# Fitting a nanobody to a DUF1811 protein

A phenylalanine on one of the target's helices meets side chains from two of the starting nanobody's loops. That target is a DUF1811 domain-containing protein from Bacillales, and the sequence may cover just one domain.

Target sequence: MRYSDMNEIELVKETERLRREAKRKVNEGKFHEVNVLEQKYYFAKSYLMNPEDIEPGTVYHVHGEAGIFKVNFVRGVMAWGYVNNQHPEVAFPIGRLYRPDWSDKGDCNE

Starting nanobody: QVQLVESGGGLVQAEGSLRLSCLVSGDPRYFNEMGWYRQAPGKQREFVARIYSSGSTDYADSVRGRFTISKDNSKKTLYLQMGSLQPEDTAVYYCRLTILDSYWGQGTQVTVSS

Folding the sequences together gives this model.
Amino acid sequence: MRYSDMNEIELVKETERLRREAKRKVNEGKFHEVNVLEQKYYFAKSYLMNPEDIEPGTVYHVHGEAGIFKVNFVRGVMAWGYVNNQHPEVAFPIGRLYRPDWSDKGDCNE
Amino acid sequence: QVQLVESGGGLVQAEGSLRLSCLVSGDPRYFNEMGWYRQAPGKQREFVARIYSSGSTDYADSVRGRFTISKDNSKKTLYLQMGSLQPEDTAVYYCRLTILDSYWGQGTQVTVSS
């Protein structure tokens, strides 16, 4: 089933499954296998979000990427824009975007 | 399990220097981000510095130019070189790594006397 076809309950279960599998791989020391699970996790998380909450012209950080990402537009669950105002234009799932946070306990993650 | 063990904290005079270390149980080549956070008494934990797998770094404005984050993958160790220390830098410093979820160390106390 595609993530676009899942309801909120199914998507939450999928993100939890991906987290559990990733944690299991981490505990087994299989860190190289976690990258695929991370990609799936952020993609599934993107479908739990409202794309309209990502505002064009606004800067974000991207989990796992240096620099700042300035959103040009959002199409589906993908935000398009520029990292550090440099070409080429790139895209990230909106679930991978976040704003700077002073505290991890103050997170606004889903 | 992933474990993080901080060391190198202590008491230091203002304008002094200190290097924090964080030993991780795992191959750091696969961690997306590693970083340092700090919490002073009565305050929320705040970001200090992070280093990405690419080697790129980010710093909080309050420490930029004074602190340097680095890592040694062969030693499985993250470092924070702290210079020009001020009493305002007094806090418990926590090592963090991110591989999907965040994993935290227990913290090491840094106390800067005037």
């Amino acid at each position: 089933m595609r993530y676009s076809d899942m309801n909120e309950i199914e998507l939450v279960k999928e993100t939890e499954r991906l987290r559990r599998e990733a944690k299991r791989k981490v505990n087994e020391g299989k860190f190289h296998e976690v990258n695929v699970l991370e990609q799936k996790y952020y993609f599934a998380k993107s479908y739990l979000m409202n794309p309209e909450d990502i505002e064009p012209g606004t800067v974000y950080h991207v989990h796992g990427e240096a620099g700042i990402f300035k959103v040009n537009f959002v199409r589906g669950v993908m935000a398009w824009g520029y990292v550090n105002n440099q070409h080429p234009e790139v895209a990230f799932p909106i679930g991978r975007l976040y704003r700077p946070d002073w505290s991890d306990k103050g997170d606004c993650n889903e | 399990q992933v474990q993080l063990v901080e060391s190198g904290g202590g008491l230091v005079q203002a304008e002094g220097s200190l290097r924090l270390s964080c030993l991780v149980s795992g191959d750091p080549r696969y961690f997306n981000e590693m970083g340092w956070y700090r919490q002073a008494p009565g305050k929320q934990r705040e970001f200090v510095a992070r280093i990405y797998s690419s080697g790129s770094t980010d710093y909080a404005d309050s420490v930029r130019g004074r602190f340097t984050i680095s890592k040694d993958n062969s030693k499985k160790t993250l470092y924070l070189q702290m210079g020009s220390l001020q009493p305002e830098d007094t806090a418990v410093y926590y090592c963090r790594l991110t591989i999907l979820d965040s994993y935290w160390g227990q913290g090491t106390q840094v106390t800067v006397s005037s």

Every structure and binding outcome here is a computed prediction, with no measured affinity behind it. Residues are numbered sequentially along each chain, not by an antibody scheme.

The phenylalanine is target F31, and the binder happens to have an F31 too. At the start, binder CDR1 and CDR3 lie against the target's helices, while Y52 in CDR2 rests on the target's G64–A66 loop. Each mutant is made from, and compared with, the best design so far.

## CDR3 and CDR1 along the helices

Suppose someone swaps in I99->D in the binder's CDR3. Is that an upgrade for binding? No, a large predicted downgrade. I99 packs against target F31 and V34, whereas the mutant cannot be placed reliably on the target. An aspartate probably suits neither these nonpolar neighbors nor the nearby negative charge of target E38.

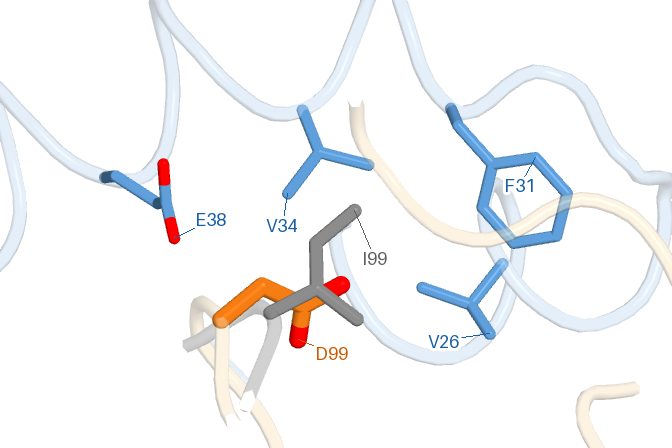
I99->D overlaid on the earlier pose, with the old side chain gray, the new one orange and target V26, F31, V34 and E38 blue. Only one of the repeated predictions is pictured each time, with dashes for its possible hydrogen bonds; some don't hold up in repeat predictions, and the text doesn't count them.

What is your best estimate: does G26->K in CDR1 strengthen, weaken or preserve binding? It preserves it, by this estimate. The glycine grazes target F31; the lysine packs against it and hydrogen-bonds to the backbone of target N27. However, the pose shifts and binder V2, Y30 and Y52 lose contacts, perhaps cancelling the gain. G26 stays.

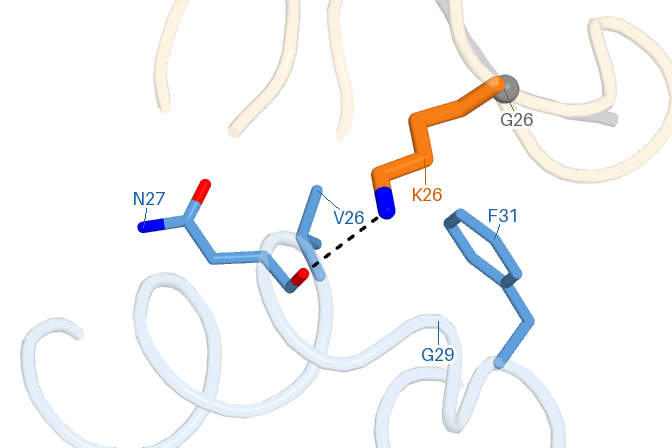
G26->K beside target V26, N27, G29 and F31.

If we introduce S102->T in CDR3, should we expect the binder to improve? No, expect no meaningful change. The serine has no lasting contact, and the threonine only brushes target D107 and E110. The pose moves, and binder Y52 loses its hydrogen bond to the backbone of target E65. The substitution is not kept.

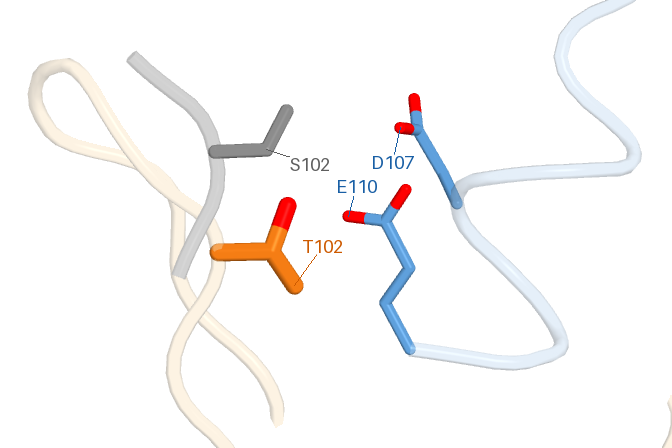
S102->T with target D107 and E110.

Say we make Y103->E in CDR3. Would that be an upgrade? No, the prediction is a steep downgrade. The tyrosine lies against target V26, and with glutamate no dependable complex emerges. A flexible, charged side chain is probably a poor replacement for a broad ring covering a valine.

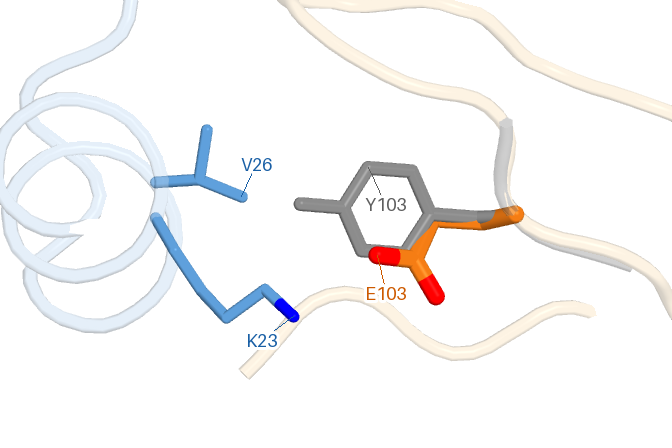
Y103->E overlaid on the earlier pose, near target K23 and V26.

Would you estimate that I99->A strengthens, weakens or preserves binding? It strengthens it, by this estimate. The isoleucine's packing on target F31 and V34 gives way to light contact with target V26, V34 and E38. The pose shifts, and binder L100 gains a backbone hydrogen bond to target R19, so the smaller side chain may let CDR3 settle more comfortably. This mutant becomes the best design so far.

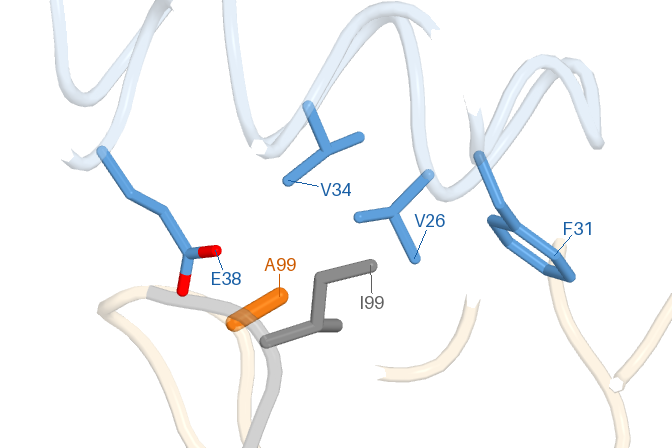
I99->A among target V26, F31, V34 and E38.

Should we expect improvement from D101->M in CDR3? No, expect a sharp decline. D101 packs against target R19 and forms a salt bridge with it, while the methionine mutant has no trustworthy pose. Methionine cannot pair with a positive charge, which suggests that the salt bridge helps anchor the loop.

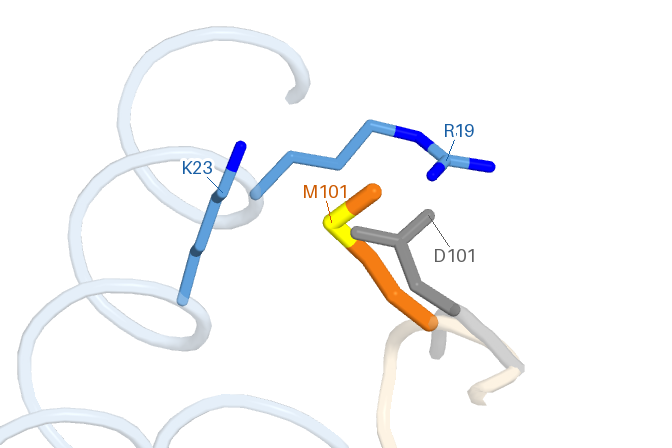
D101->M near target R19 and K23.

Suppose D27->I goes into CDR1. Is that an upgrade? No, a large predicted downgrade. The aspartate only skims target F31, yet its replacement leaves the binder without a reliable placement. So faint a contact does not explain the loss; D27 may help shape its own loop.

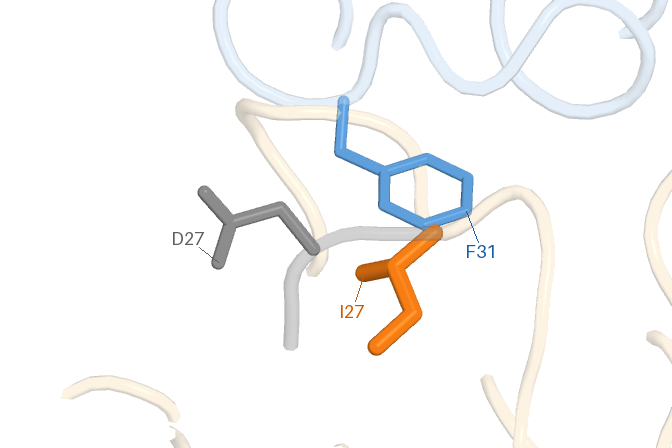
D27->I overlaid on the earlier pose, beside target F31.

Does L97->V in CDR3 seem likely to strengthen, weaken or preserve binding? It weakens it, by this estimate. The leucine just reaches target V26, and the shorter valine makes no lasting contact. Binder N32 gains packing on target G64, but L100 loses its backbone hydrogen bond to target R19. The leucine may help position CDR3.

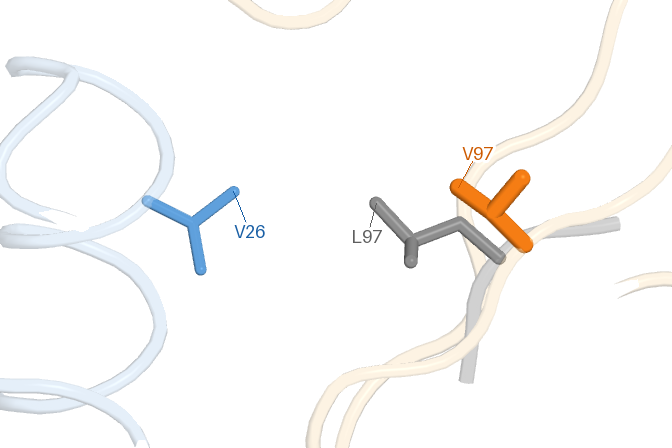
L97->V with target V26.

If we introduce D101->W and Y103->V together, should the binder improve? No, expect a steep decline. The substitutions remove both the salt bridge to target R19 and the ring on target V26, and no convincing pose remains. Their effects cannot be separated, though the result agrees with the earlier single changes at both positions.

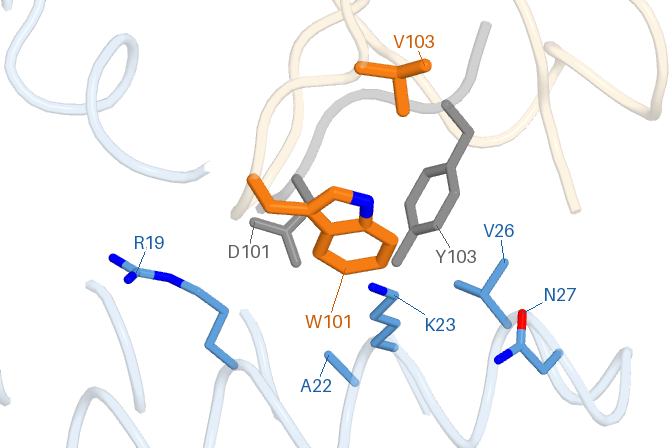
D101->W and Y103->V with target R19, A22, K23, V26 and N27.

## The end of CDR1 and the middle of CDR3

Suppose someone swaps in E33->S at the end of CDR1. Would binding get an upgrade? No, a predicted downgrade. The glutamate lightly touches target G64, and the serine makes no persistent contact. That small difference hardly accounts for the outcome.

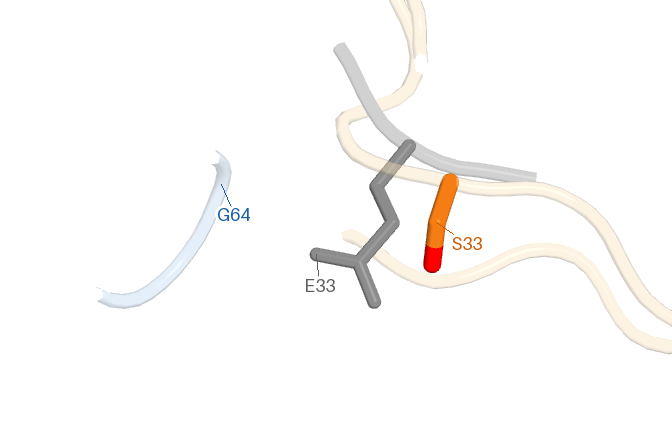
E33->S near target G64.

What is your estimate for A99->G: stronger, weaker or unchanged binding? Much weaker, by this estimate. Alanine brushes target V26, V34 and E38, while the glycine mutant finds no dependable pose. Losing the methyl group may leave a gap or make CDR3 too flexible, so shrinking this side chain appears to help only up to a point.

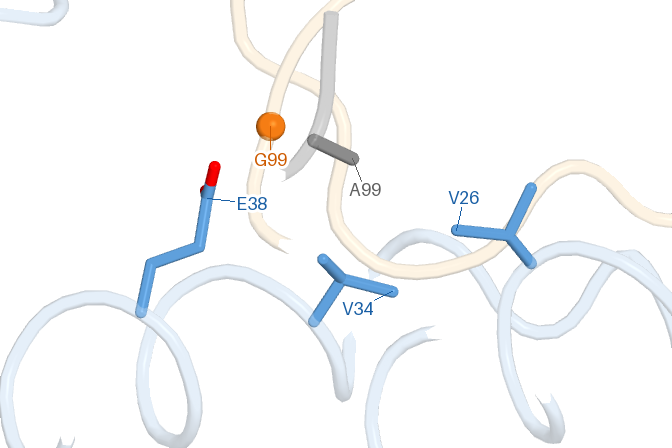
A99->G overlaid on the earlier pose, with target V26, V34 and E38.

If we introduce T98->K in CDR3, should we expect a better binder? Yes, improvement is expected. The threonine grazes target E38, and the longer lysine also reaches target H63 and D107, all lightly. Elsewhere, binder R50 gains a salt bridge to target D104, F47 packs on that same residue, and D58 packs on target A66. A positive charge plausibly suits these acidic surroundings, although the lysine forms no salt bridge itself. The best design so far now carries A99 and K98.

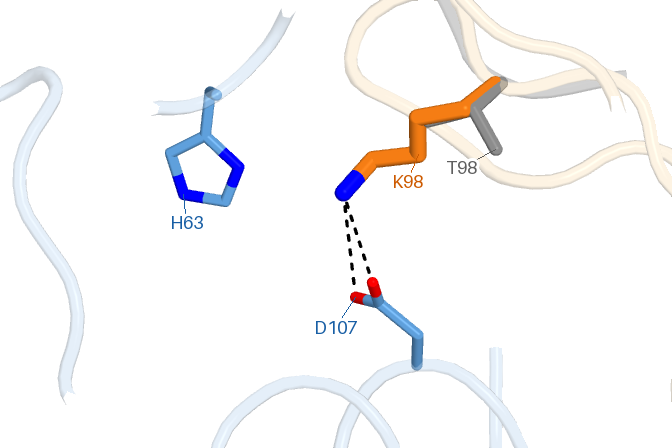
T98->K with target H63 and D107.

Say we make A99->E. Is that an upgrade? No, a large predicted downgrade. The glutamate turns alanine's light touches into packing on target F31, V34 and E38, but brings its negative charge close to that of E38. Binder R96 gains a salt bridge to target E110 and L97 packs on target F31, while Y52 and D58 lose contacts. Repulsion probably outweighs the added packing, consistent with the aspartate result here.

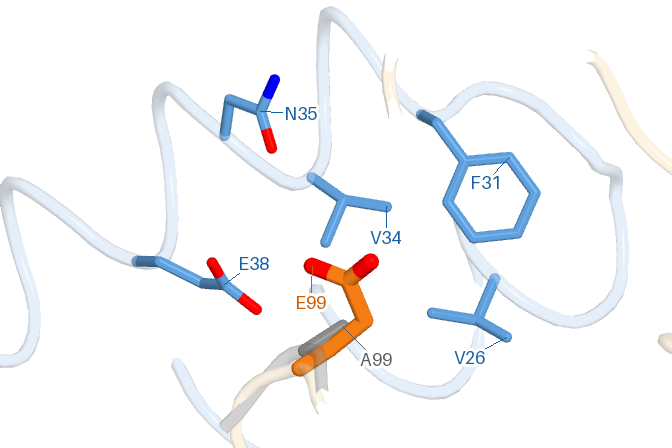
A99->E among target V26, F31, V34, N35 and E38.

Would you estimate that Y103->R strengthens, weakens or preserves binding? It greatly weakens it, by this estimate. The arginine hydrogen-bonds to target N27 but gives up the tyrosine's packing on target V26, and binder D58 comes away from target A66. With both charge signs faring badly, the ring's coverage of the valine looks like the important feature.

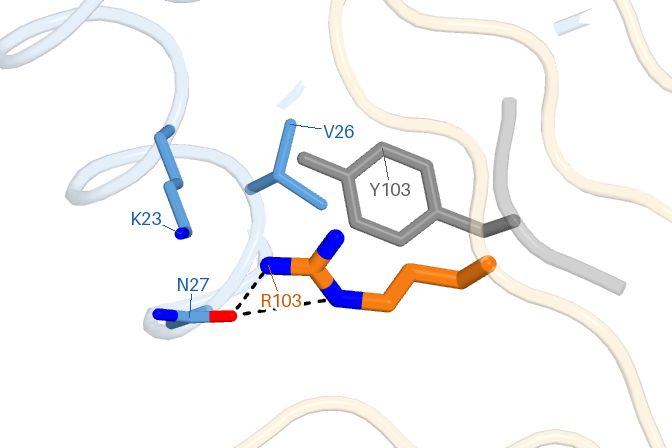
Y103->R beside target K23, V26 and N27.

Should we expect improvement from combining E33->P and Y103->H? No, expect a decline. The histidine ring still packs on target V26, while proline loses the glancing contact with target G64. Binder F31, N32 and K98 gain contacts, but F47 and R50 let go of target D104, and Y52 loses its hydrogen bond to target E65. Neither substitution is tested alone, so the cost cannot be assigned.

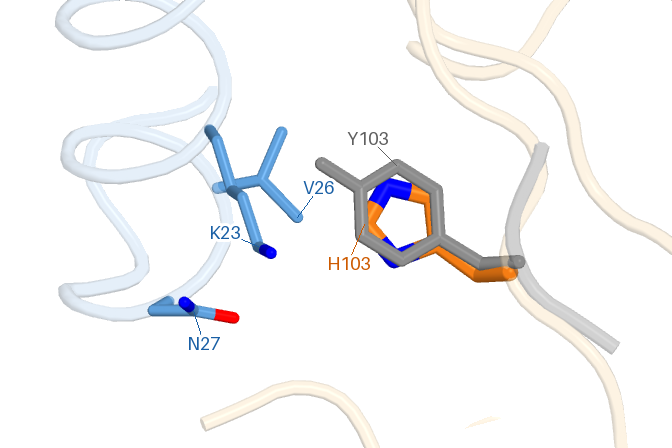
Y103->H with target K23, V26 and N27.

## Around the rim and the target's tail

Suppose F31->I and E33->T enter the binder's CDR1 together. Would that be an upgrade? Yes, a predicted upgrade. The isoleucine packs on target F31, as the phenylalanine does. The threonine trades a light touch on target G64 for packing and a hydrogen bond with target E110, an acidic partner that glutamate would tend to repel.

The pose shifts: binder N32, L97 and Y103 gain packing on target G64, F31 and K23, respectively, while F47 and R50 leave target D104 and Y52 loses its hydrogen bond. Removing the charge is unlikely to be the whole explanation, given serine's result at position 33, and neither substitution can take sole credit. Both join the best design so far.

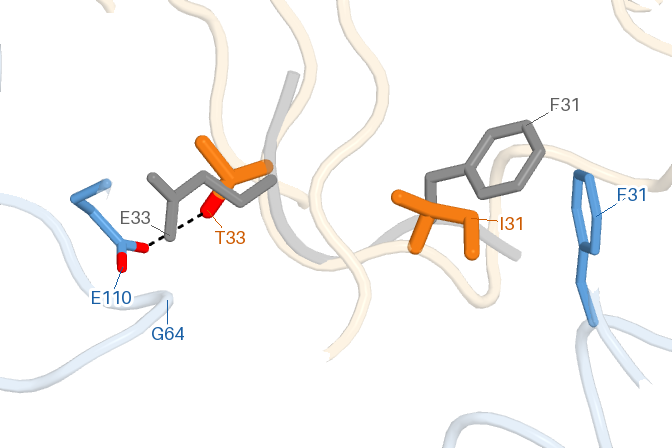
Binder F31->I and E33->T with target F31, G64 and E110.

On this new background, do you estimate that G26->K strengthens, weakens or preserves binding? It preserves it, by this estimate. Glycine brushes target G29 and F31, whereas lysine packs on G29 and hydrogen-bonds to the backbone of target N27. As the pose moves, binder Q1, Y30 and N32 make new contacts, but N32 and Y103 lose packing. The exchange appears even, and G26 remains.

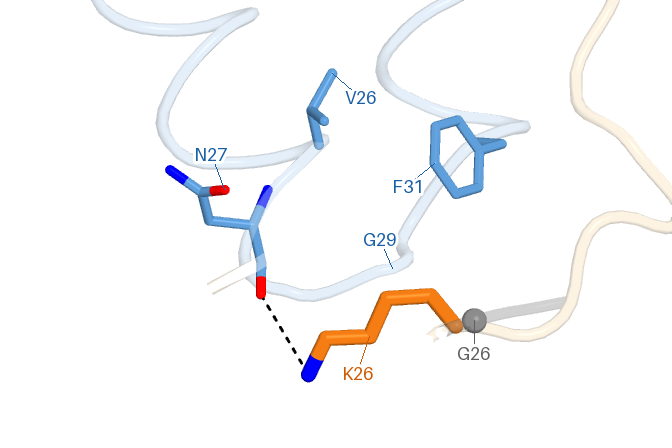
G26->K with target V26, N27, G29 and F31, the old binder overlaid on the new pose.

If we introduce R96->Y at the base of CDR3, should the binder improve? No, expect a sharp decline. The arginine hydrogen-bonds to the backbone of target N109 and E110, and the tyrosine mutant cannot be placed with any certainty. Tyrosine lacks the positive charge and multiple hydrogen-bond donors that probably suit this acidic tail.

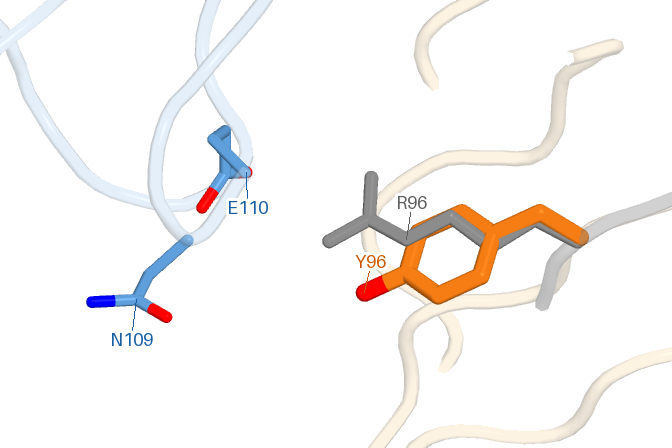
R96->Y overlaid on the earlier pose, near target N109 and E110.

Suppose someone swaps in S54->D in CDR2. Is that an upgrade? No, a large predicted downgrade. The serine has no regular contact with the target, yet the mutant yields no reliable complex. The contacts offer no explanation, though an altered loop shape or longer-range repulsion is possible.

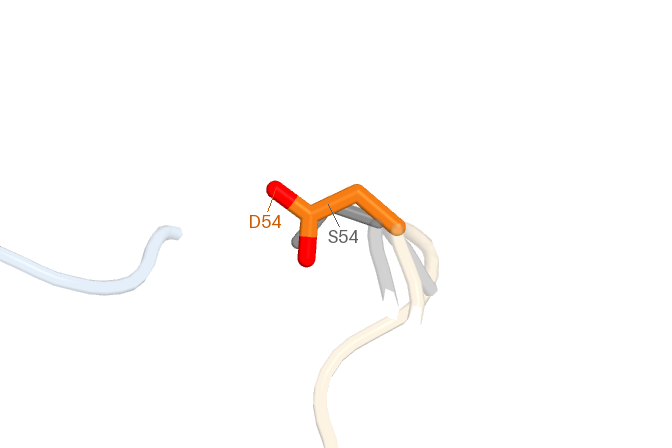
S54->D overlaid on the earlier pose, with no target residue close enough to draw.

## What the target wants from a binder

The best design overall carries F31->I, E33->T, T98->K and I99->A. It is predicted to bind far better than the starting nanobody, and its interface is modelled with confidence.

Final sequence: QVQLVESGGGLVQAEGSLRLSCLVSGDPRYINTMGWYRQAPGKQREFVARIYSSGSTDYADSVRGRFTISKDNSKKTLYLQMGSLQPEDTAVYYCRLKALDSYWGQGTQVTVSS

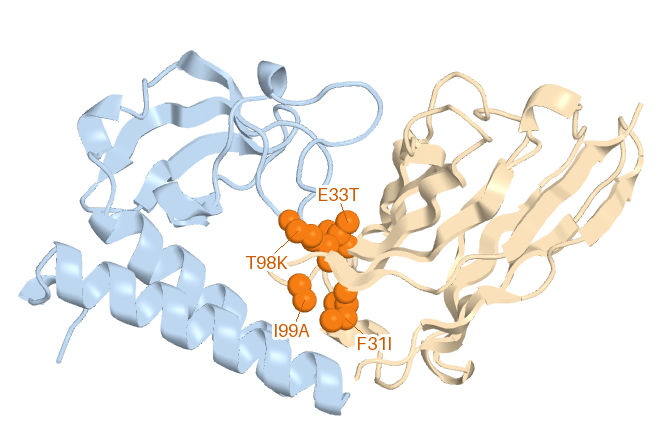
The whole final complex, with the target pale blue, the binder pale orange and the side chains that differ from the start as orange spheres.

On the helices, the predictions favor nonpolar coverage beside a well-placed charge. Binder Y30, I31 and L97 gather around target F31, the ring of Y103 covers target K23 and V26, and the acidic D101 pairs with target R19. Binder L100, never varied here, packs against target R19, E38, Y41 and Y42. At position 99, the small, neutral alanine does best among the residues tried.

Toward the loops and acidic tail, the predictions favor positive charges and hydrogen-bond donors. Binder R96 holds the backbone of target N109 and E110, R50 and T33 also engage E110, and lysine is preferred to threonine at 98. Binder Y52, also unvaried, covers the target's G64–A66 loop.

The predictions argue against an acid or glycine at binder position 99, a charged replacement for Y103, a shorter side chain at 97, and the loss of the charge at 96 or 101. They also favor keeping binder D27 and S54, despite how little either touches the target.